The starting design was a 126-residue nanobody that lay across a largely helical face of its target, a response regulator transcription factor from Bacteroidota. All structures and changes in binding described here came from computational prediction, and none was measured at the bench.

Target sequence: LQKILFSPEAKVKNIPRLTQREQEVLKLVSEGATTAVIAKQLFISPQTVETHRHNLMQKFRVSNSASLIKKAGEYGML

Starting nanobody: QVQLVESGGGLVQAGGSLRLSCAASGRTFLISAMGWFRQAQGKEREFVATIRLSDGITYYTNSVKGRFTISRDDATNTVYLQMNSLKPEDTAIYYCAATLFAGPGRLLSQEGYLYWGQGTQVTVSS

This is the structural model for those sequences.
């Protein structure tokens, strides 16, 4: 793993592994959507959206949506 | 969720042309970029071309620049790959792919793409 830390060609990135649903939620959060809007667009409950938002925050080690968006941008996702 | 359906593959002689199509359906509002990857037998899947849907900016792998053109029709959620001056080394299964994120670190590698088509075979004979 030492080579991976020093080479982009090693292709190991510190990007958290996200489920498909988490990626969809992150996309919509990055566009400024509220939990209610996300729930409607993805046909899931607002409680389920909040669970996904919590899991995203845990995976990115942040405590709010603004930090989540900033961190995702630092990984080159946004 | 998003479904992608490719069409337009086939057998063509070297120097010829093909046009691949990829129609997206489902929750297409989630998609930020669409593109093409290819996999030749015995090789890793490789990036070919992508188009960012927000502004229409395109990216190509070096081996296809000047020969392949990616384009889109927003009204039908369809992207096209016009492949001209085809060579035997372009022989591969071509996969349409879509990503939710258009960040520069995500567009040029298969790890950045969440949705994939089933692939369409392109065979270029000498």
């Amino acid at each position: 793993l030492q080579k991976i830390l020093f080479s982009p060609e090693a292709k190991v990135k510190n990007i958290p592994r996200l489920t498909q649903r988490e990626q969809e939620v992150l996309k919509l959060v990055s566009e400024g959507a509220t939990t209610a809007v996300i729930a409607k667009q993805l046909f899931i409950s607002p409680q389920t959206v909040e669970t996904h938002r919590h899991n995203l925050m845990q995976k990115f080690r942040v405590s709010n949506s603004a930090s989540l968006i900033k961190k995702a941008g630092e990984y080159g996702m946004l | 969720q998003v479904q992608l359906v490719e069409s337009g593959g086939g057998l063509v002689q070297a120097g010829g042309s093909l046009r691949l199509s990829c129609a997206a359906s489902g929750r297409t509002f989630l998609i930020s970029a669409m593109g093409w990857f290819r996999q030749a037998q015995g090789k890793e899947r490789e990036f070919v071309a992508t188009i960012r849907l927000s502004d229409g900016i395109t990216y190509y792998t070096n081996s296809v620049k000047g020969r392949f053109t990616i384009s889109r029709d927003d009204a039908t959620n369809t992207v096209y790959l016009q492949m001209n001056s085809l060579k035997p080394e372009d022989t591969a299964i071509y996969y349409c792919a879509a990503t939710l994120f258009a960040g520069p670190g995500r567009l040029l590698s298969q790890e950045g793409y969440l949705y994939w088509g089933q692939g369409t075979q392109v065979t270029v004979s000498s």

CDR1 covered the target from Glu24 and Leu28 across to Gln41, Leu42 and Phe43. CDR3 ran along the target helix bearing Gln20, Gln23, Glu24 and Lys27, and reached Met77 and Leu78 at the target's C-terminal end.

The mutant L100W+G103Q scored far below the starting design. In CDR3, Leu100 had rested against the target's Gln23, Glu24 and Lys27, while Gly103 made a main-chain hydrogen bond with Met77. The mutant could not be placed reliably. Added bulk may have crowded either site, but the two effects could not be separated.

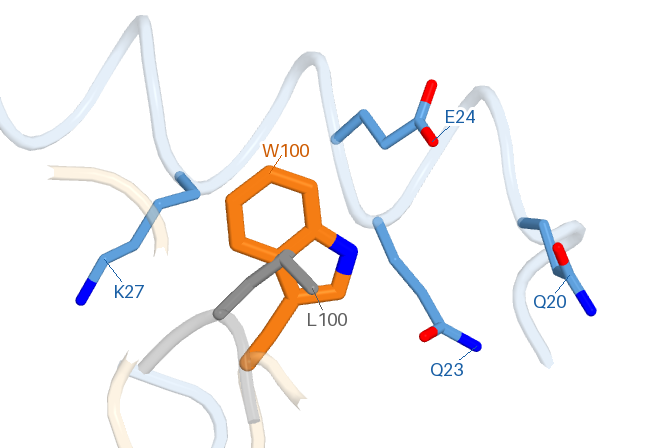
L100W beside target Gln23, Glu24 and Lys27, with the old side chain in gray, the new one in orange and target residues in blue. In every panel, a dashed line is a polar contact in that particular model; a bond that most other predictions lack is treated as absent in the text.

With L100M+Y115D, predicted affinity fell sharply. The binder's Tyr115, also in CDR3, had hydrogen-bonded to target Glu24, and no dependable binding mode remained. Aspartate would put a negative charge near that glutamate, a plausible penalty, although the more flexible methionine at 100 may have contributed.

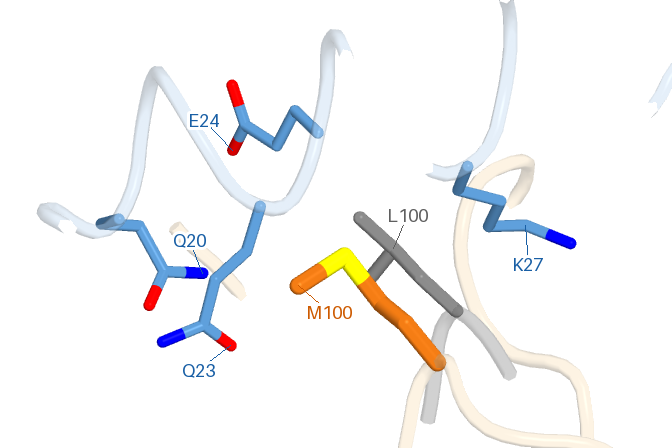
L100M with target Gln20, Gln23, Glu24 and Lys27.

L114H+Y115W was strongly disfavored by the calculation. The binder's Leu114 had lain against target Gln20 and Gln23. Histidine is more polar, and tryptophan lacks the tyrosine hydroxyl suited to Glu24, but the uncertain pose left both explanations open.

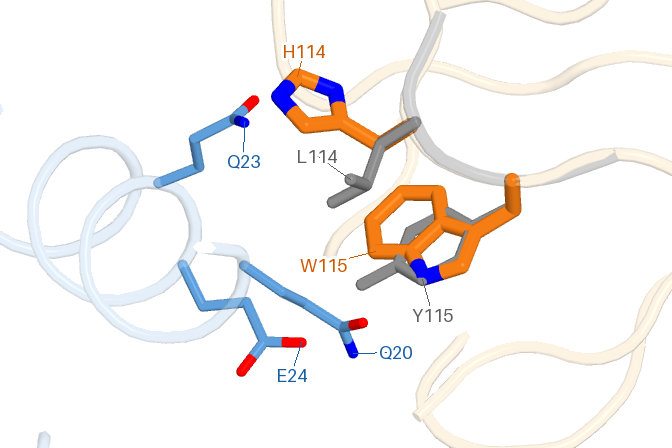
L114H+Y115W superimposed on the earlier pose, near target Gln20, Gln23 and Glu24.

R27M was expected to be a much weaker binder. In CDR1, Arg27 had hydrogen-bonded to the backbone of target Gln41 and leaned on Leu42 and Phe43. The mutant found no convincing position, perhaps because methionine gave up that bond without offering enough packing in return.

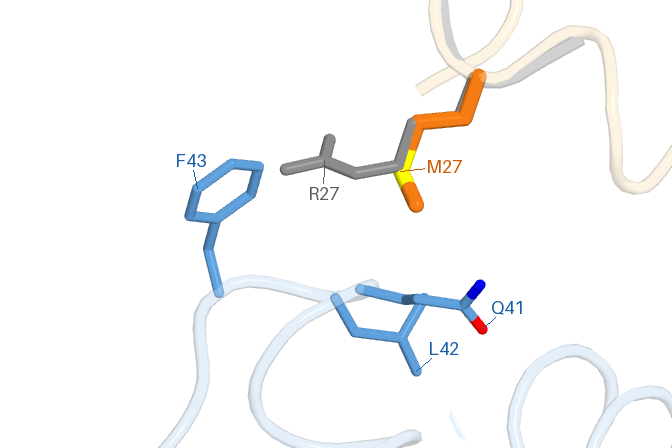
R27M overlaid on the earlier pose, with target Gln41, Leu42 and Phe43.

G105N left predicted affinity essentially unchanged. Gly105 in CDR3 had only grazed target Gly76, whereas asparagine packed against it and hydrogen-bonded to the backbones of Tyr75 and Gly76. The binder's Gln1 also gained a bond to target Gln20. These extra contacts brought no evident benefit, and the starting sequence remained the working design.

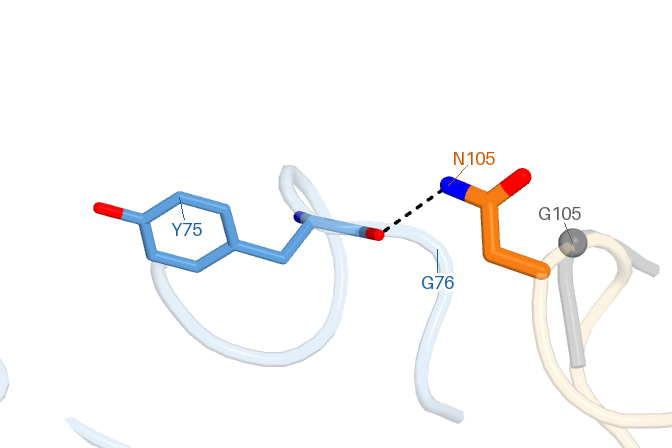
G105N next to target Tyr75 and Gly76.

The predicted effect of F29W+Y115F was negative. Phe29 in CDR1 had touched target Gln41, and the new arrangement was too uncertain to read. Phenylalanine at 115 cannot make tyrosine's side-chain bond to target Glu24, though the larger ring at 29 could also have been responsible.

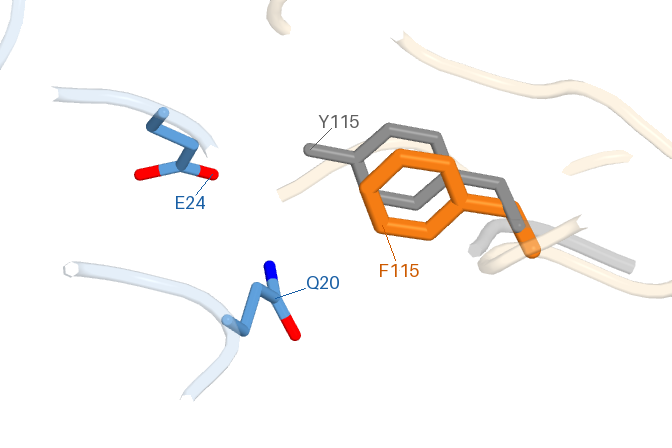
Y115F with target Gln20 and Glu24.

L114F scored below the working design. Leucine's packing against target Gln20 and Gln23 gave way to a poorly defined complex. Since phenylalanine is also hydrophobic, the site probably depended on leucine's size and branched shape, which the earlier histidine lacked too.

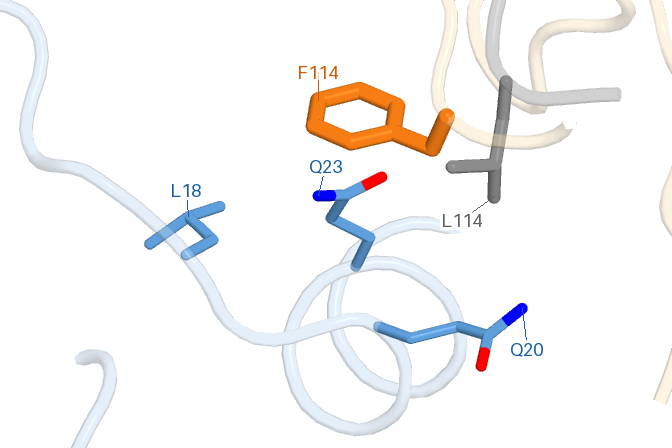
L114F beside target Leu18, Gln20 and Gln23.

Predicted affinity decreased with S32T. Ser32 in CDR1 had hydrogen-bonded to target Lys27. Threonine keeps a hydroxyl, yet the mutant had no trustworthy pose, suggesting that its extra methyl group crowded the site or turned the hydroxyl away.

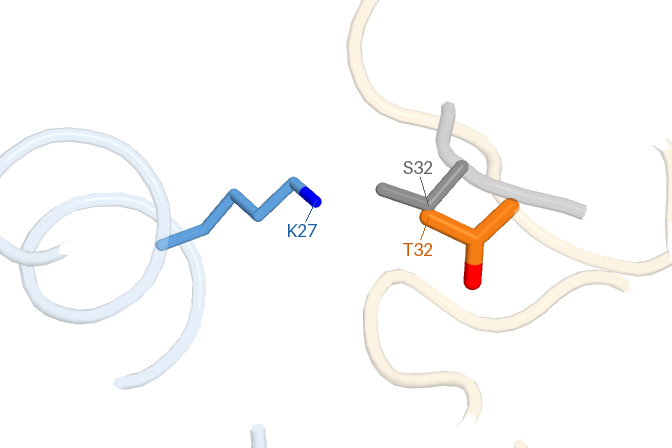
S32T and target Lys27.

L100R had a large negative predicted effect. The binder's leucine had fitted against target Gln23, Glu24 and Lys27, and no reliable contacts emerged for arginine. Those polar residues have aliphatic stems that a leucine can cover. Arginine might have paired with Glu24, but its length and its charge near Lys27 probably counted against it.

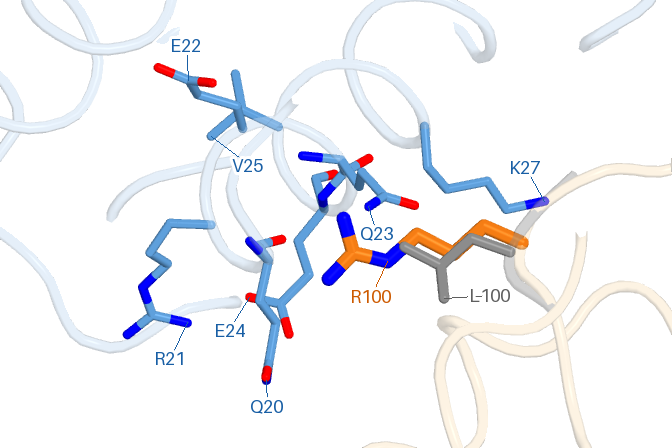
L100R placed on the earlier pose, among target residues including Gln23, Glu24 and Lys27.

The calculation heavily disfavored S32W. The binder lost the hydroxyl that had engaged target Lys27, and its placement became uncertain. Together with the threonine result, this pointed to a site with little room beyond a serine.

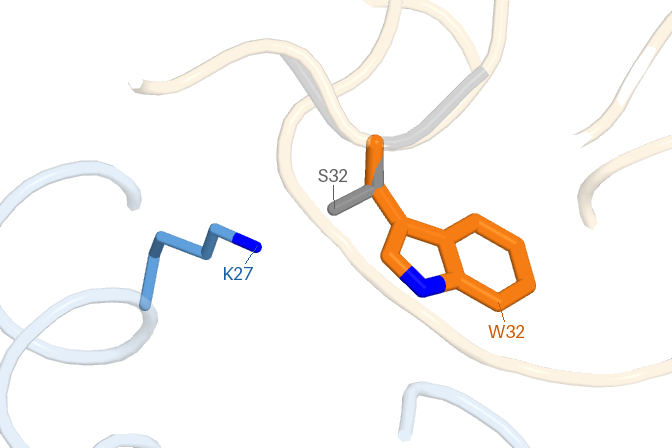
S32W superimposed on the earlier pose, beside target Lys27.

F29G was expected to bind more weakly. Glycine removed the binder ring that had rested on target Gln41, and the complex was no longer well defined. Lost packing or a floppier CDR1 could account for this.

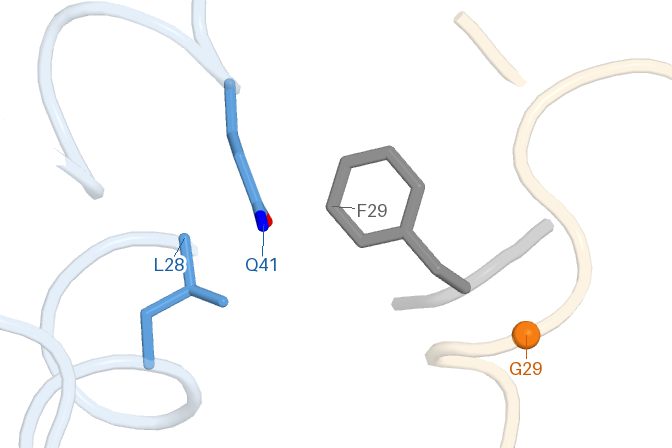
F29G with target Leu28 and Gln41.

R27F+R106M scored above the starting sequence and became the working design. The binder's Phe27 gave up arginine's bond to target Gln41 but kept the packing on Leu42 and Phe43, while Met106 in CDR3 touched target Met77 as arginine had. Both mutations put nonpolar side chains against nonpolar surface, a likely benefit that could not be assigned to either alone. Given the R27M result, a flat, rigid ring may have suited the Leu42 and Phe43 patch better than a flexible chain.

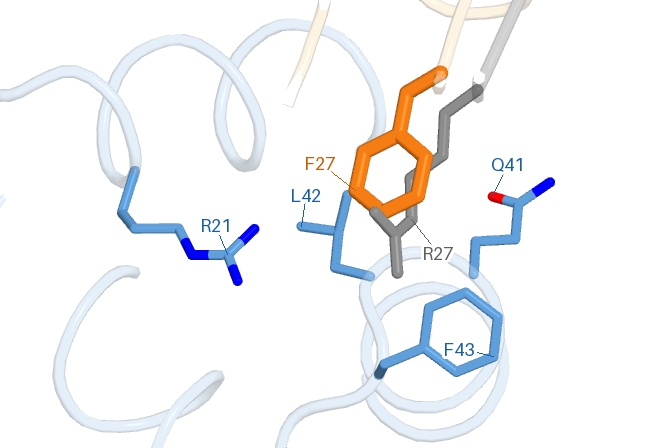
R27F near target Arg21, Gln41, Leu42 and Phe43.

On this background, L30W+G103S caused a steep drop in predicted affinity. Leu30 in CDR1 had sat against target Glu24 and Leu28, and Gly103 had bonded to the backbone of target Met77. Neither replacement could be located with confidence. Both added bulk at close contacts, so either might have disturbed the fit.

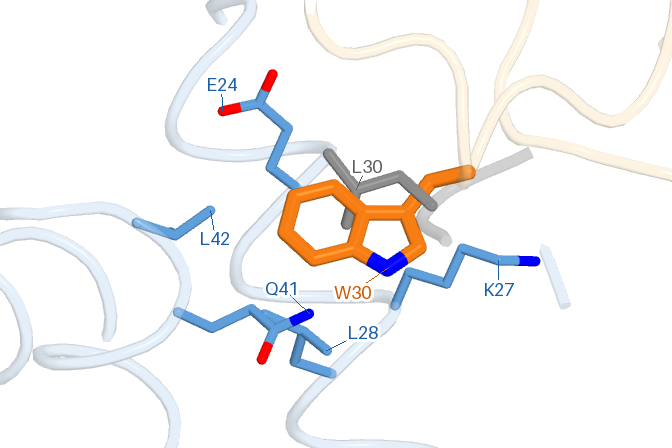
L30W among target Glu24, Lys27, Leu28, Gln41 and Leu42.

G105N, now made alongside Phe27 and Met106, was favored by the calculation and carried forward. Here the binder's Gly105 already had a main-chain bond to target Gly76. Asparagine kept it, added a bond to the Tyr75 backbone and packed against Val12 and Gly76, while the binder's Pro104 also met Gly76. The same mutation had been neutral earlier, so its value apparently depended on context, possibly the neighboring Met106.

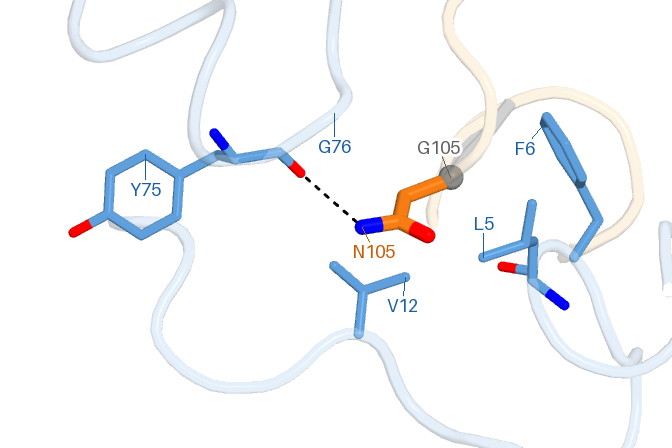
G105N with target Val12, Tyr75 and Gly76.

G103N scored below the updated working design. The binder's Asn103 touched target Gly76 and bonded to the Leu78 backbone, but glycine's main-chain bond to Met77 disappeared. So did the binder's Pro104 contact and both Asn105 hydrogen bonds, although its Gln1 gained a bond to target Gln20. Glycine probably allowed a loop conformation that a side chain disrupted.

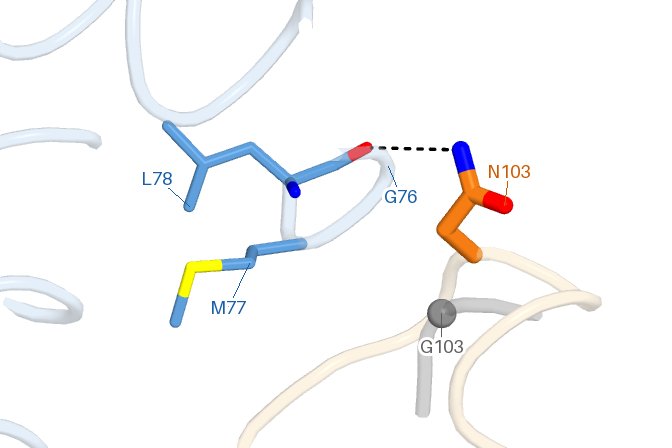
G103N beside target Gly76, Met77 and Leu78.

The predicted effect of N105D was neutral, so asparagine stayed. Aspartate exchanged the contacts with target Val12, Tyr75 and Gly76 for packing on Pro8 and Lys11 and a salt bridge to that lysine. The binder's Ala102 gained a main-chain bond to target Met77 and its Met106 reached Ile15, while its Pro104 left Gly76. The two arrangements seemed to be worth about the same.

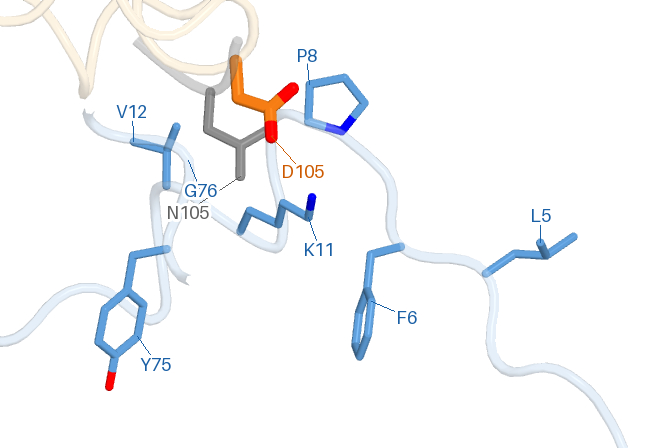
N105D with target Pro8, Lys11, Val12, Tyr75 and Gly76.

F101W increased predicted affinity and was kept. Phe101 in CDR3 had nestled among target Gln23, Leu26, Lys27, Met77 and Leu78. Tryptophan retained all of these and added a hydrogen bond to Gln23, so its indole seemed well matched to a hydrophobic pocket with a polar rim. Nearby, the binder's Ala102 bonded to the target's Met77 backbone and its Met106 reached Val12 and Ile15, while its Pro104 contact and Asn105 hydrogen bonds were lost.

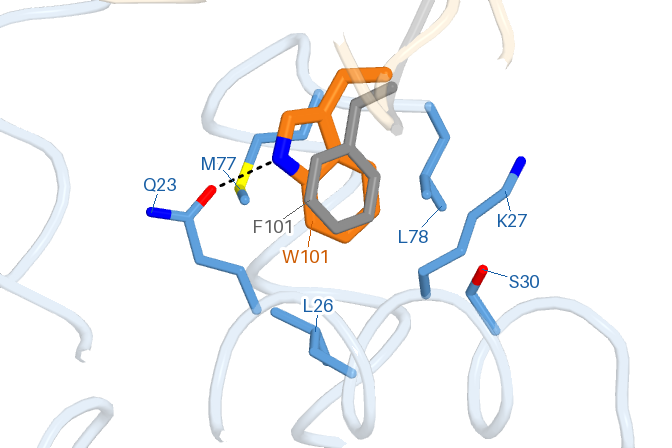
F101W among target Gln23, Leu26, Lys27, Met77 and Leu78.

The best design overall was therefore R27F+F101W+G105N+R106M. It scored far above the starting nanobody, and its interface was predicted with confidence.

Final nanobody: QVQLVESGGGLVQAGGSLRLSCAASGFTFLISAMGWFRQAQGKEREFVATIRLSDGITYYTNSVKGRFTISRDDATNTVYLQMNSLKPEDTAIYYCAATLWAGPNMLLSQEGYLYWGQGTQVTVSS

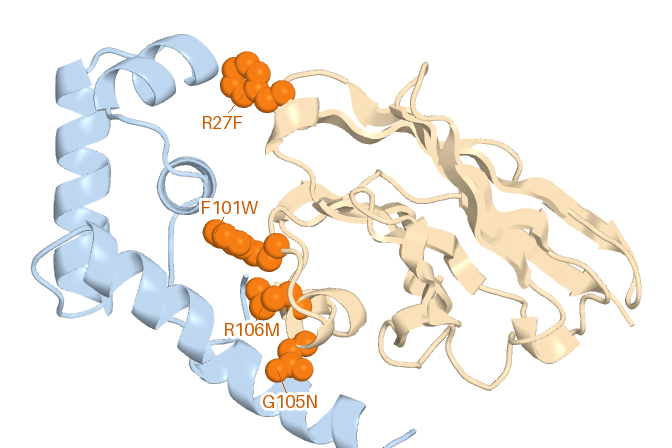
The whole final complex, with the target in pale blue, the binder in pale orange and the side chains that differ from the start as orange spheres.

Taken together, the predictions favored a binder with a large aromatic at 101, preferably tryptophan, between the target's Gln23 helix and its Met77 and Leu78. They also favored Phe27 against target Leu42 and Phe43 together with Met106 against Val12, Ile15 and Met77, though these two were only tested as a pair. Binder position 105 accepted asparagine or aspartate, but the asparagine's hydrogen bonds did not persist in the final model and looked dispensable.

The rest of the predicted interface relied on a close fit: binder leucines at 30, 100 and 114 along the helix, Phe29 on target Gln41, hydroxyls from Ser32 and Tyr115 for target Lys27 and Glu24, and Gly103 for backbone pairing with target Met77. The evidence for Leu30 and Tyr115 came only from double mutants. The changes to avoid, by these calculations, were extra bulk at 32 or 103, arginine at 100, an aromatic ring at 114, methionine at 27 and loss of the side chain at 29.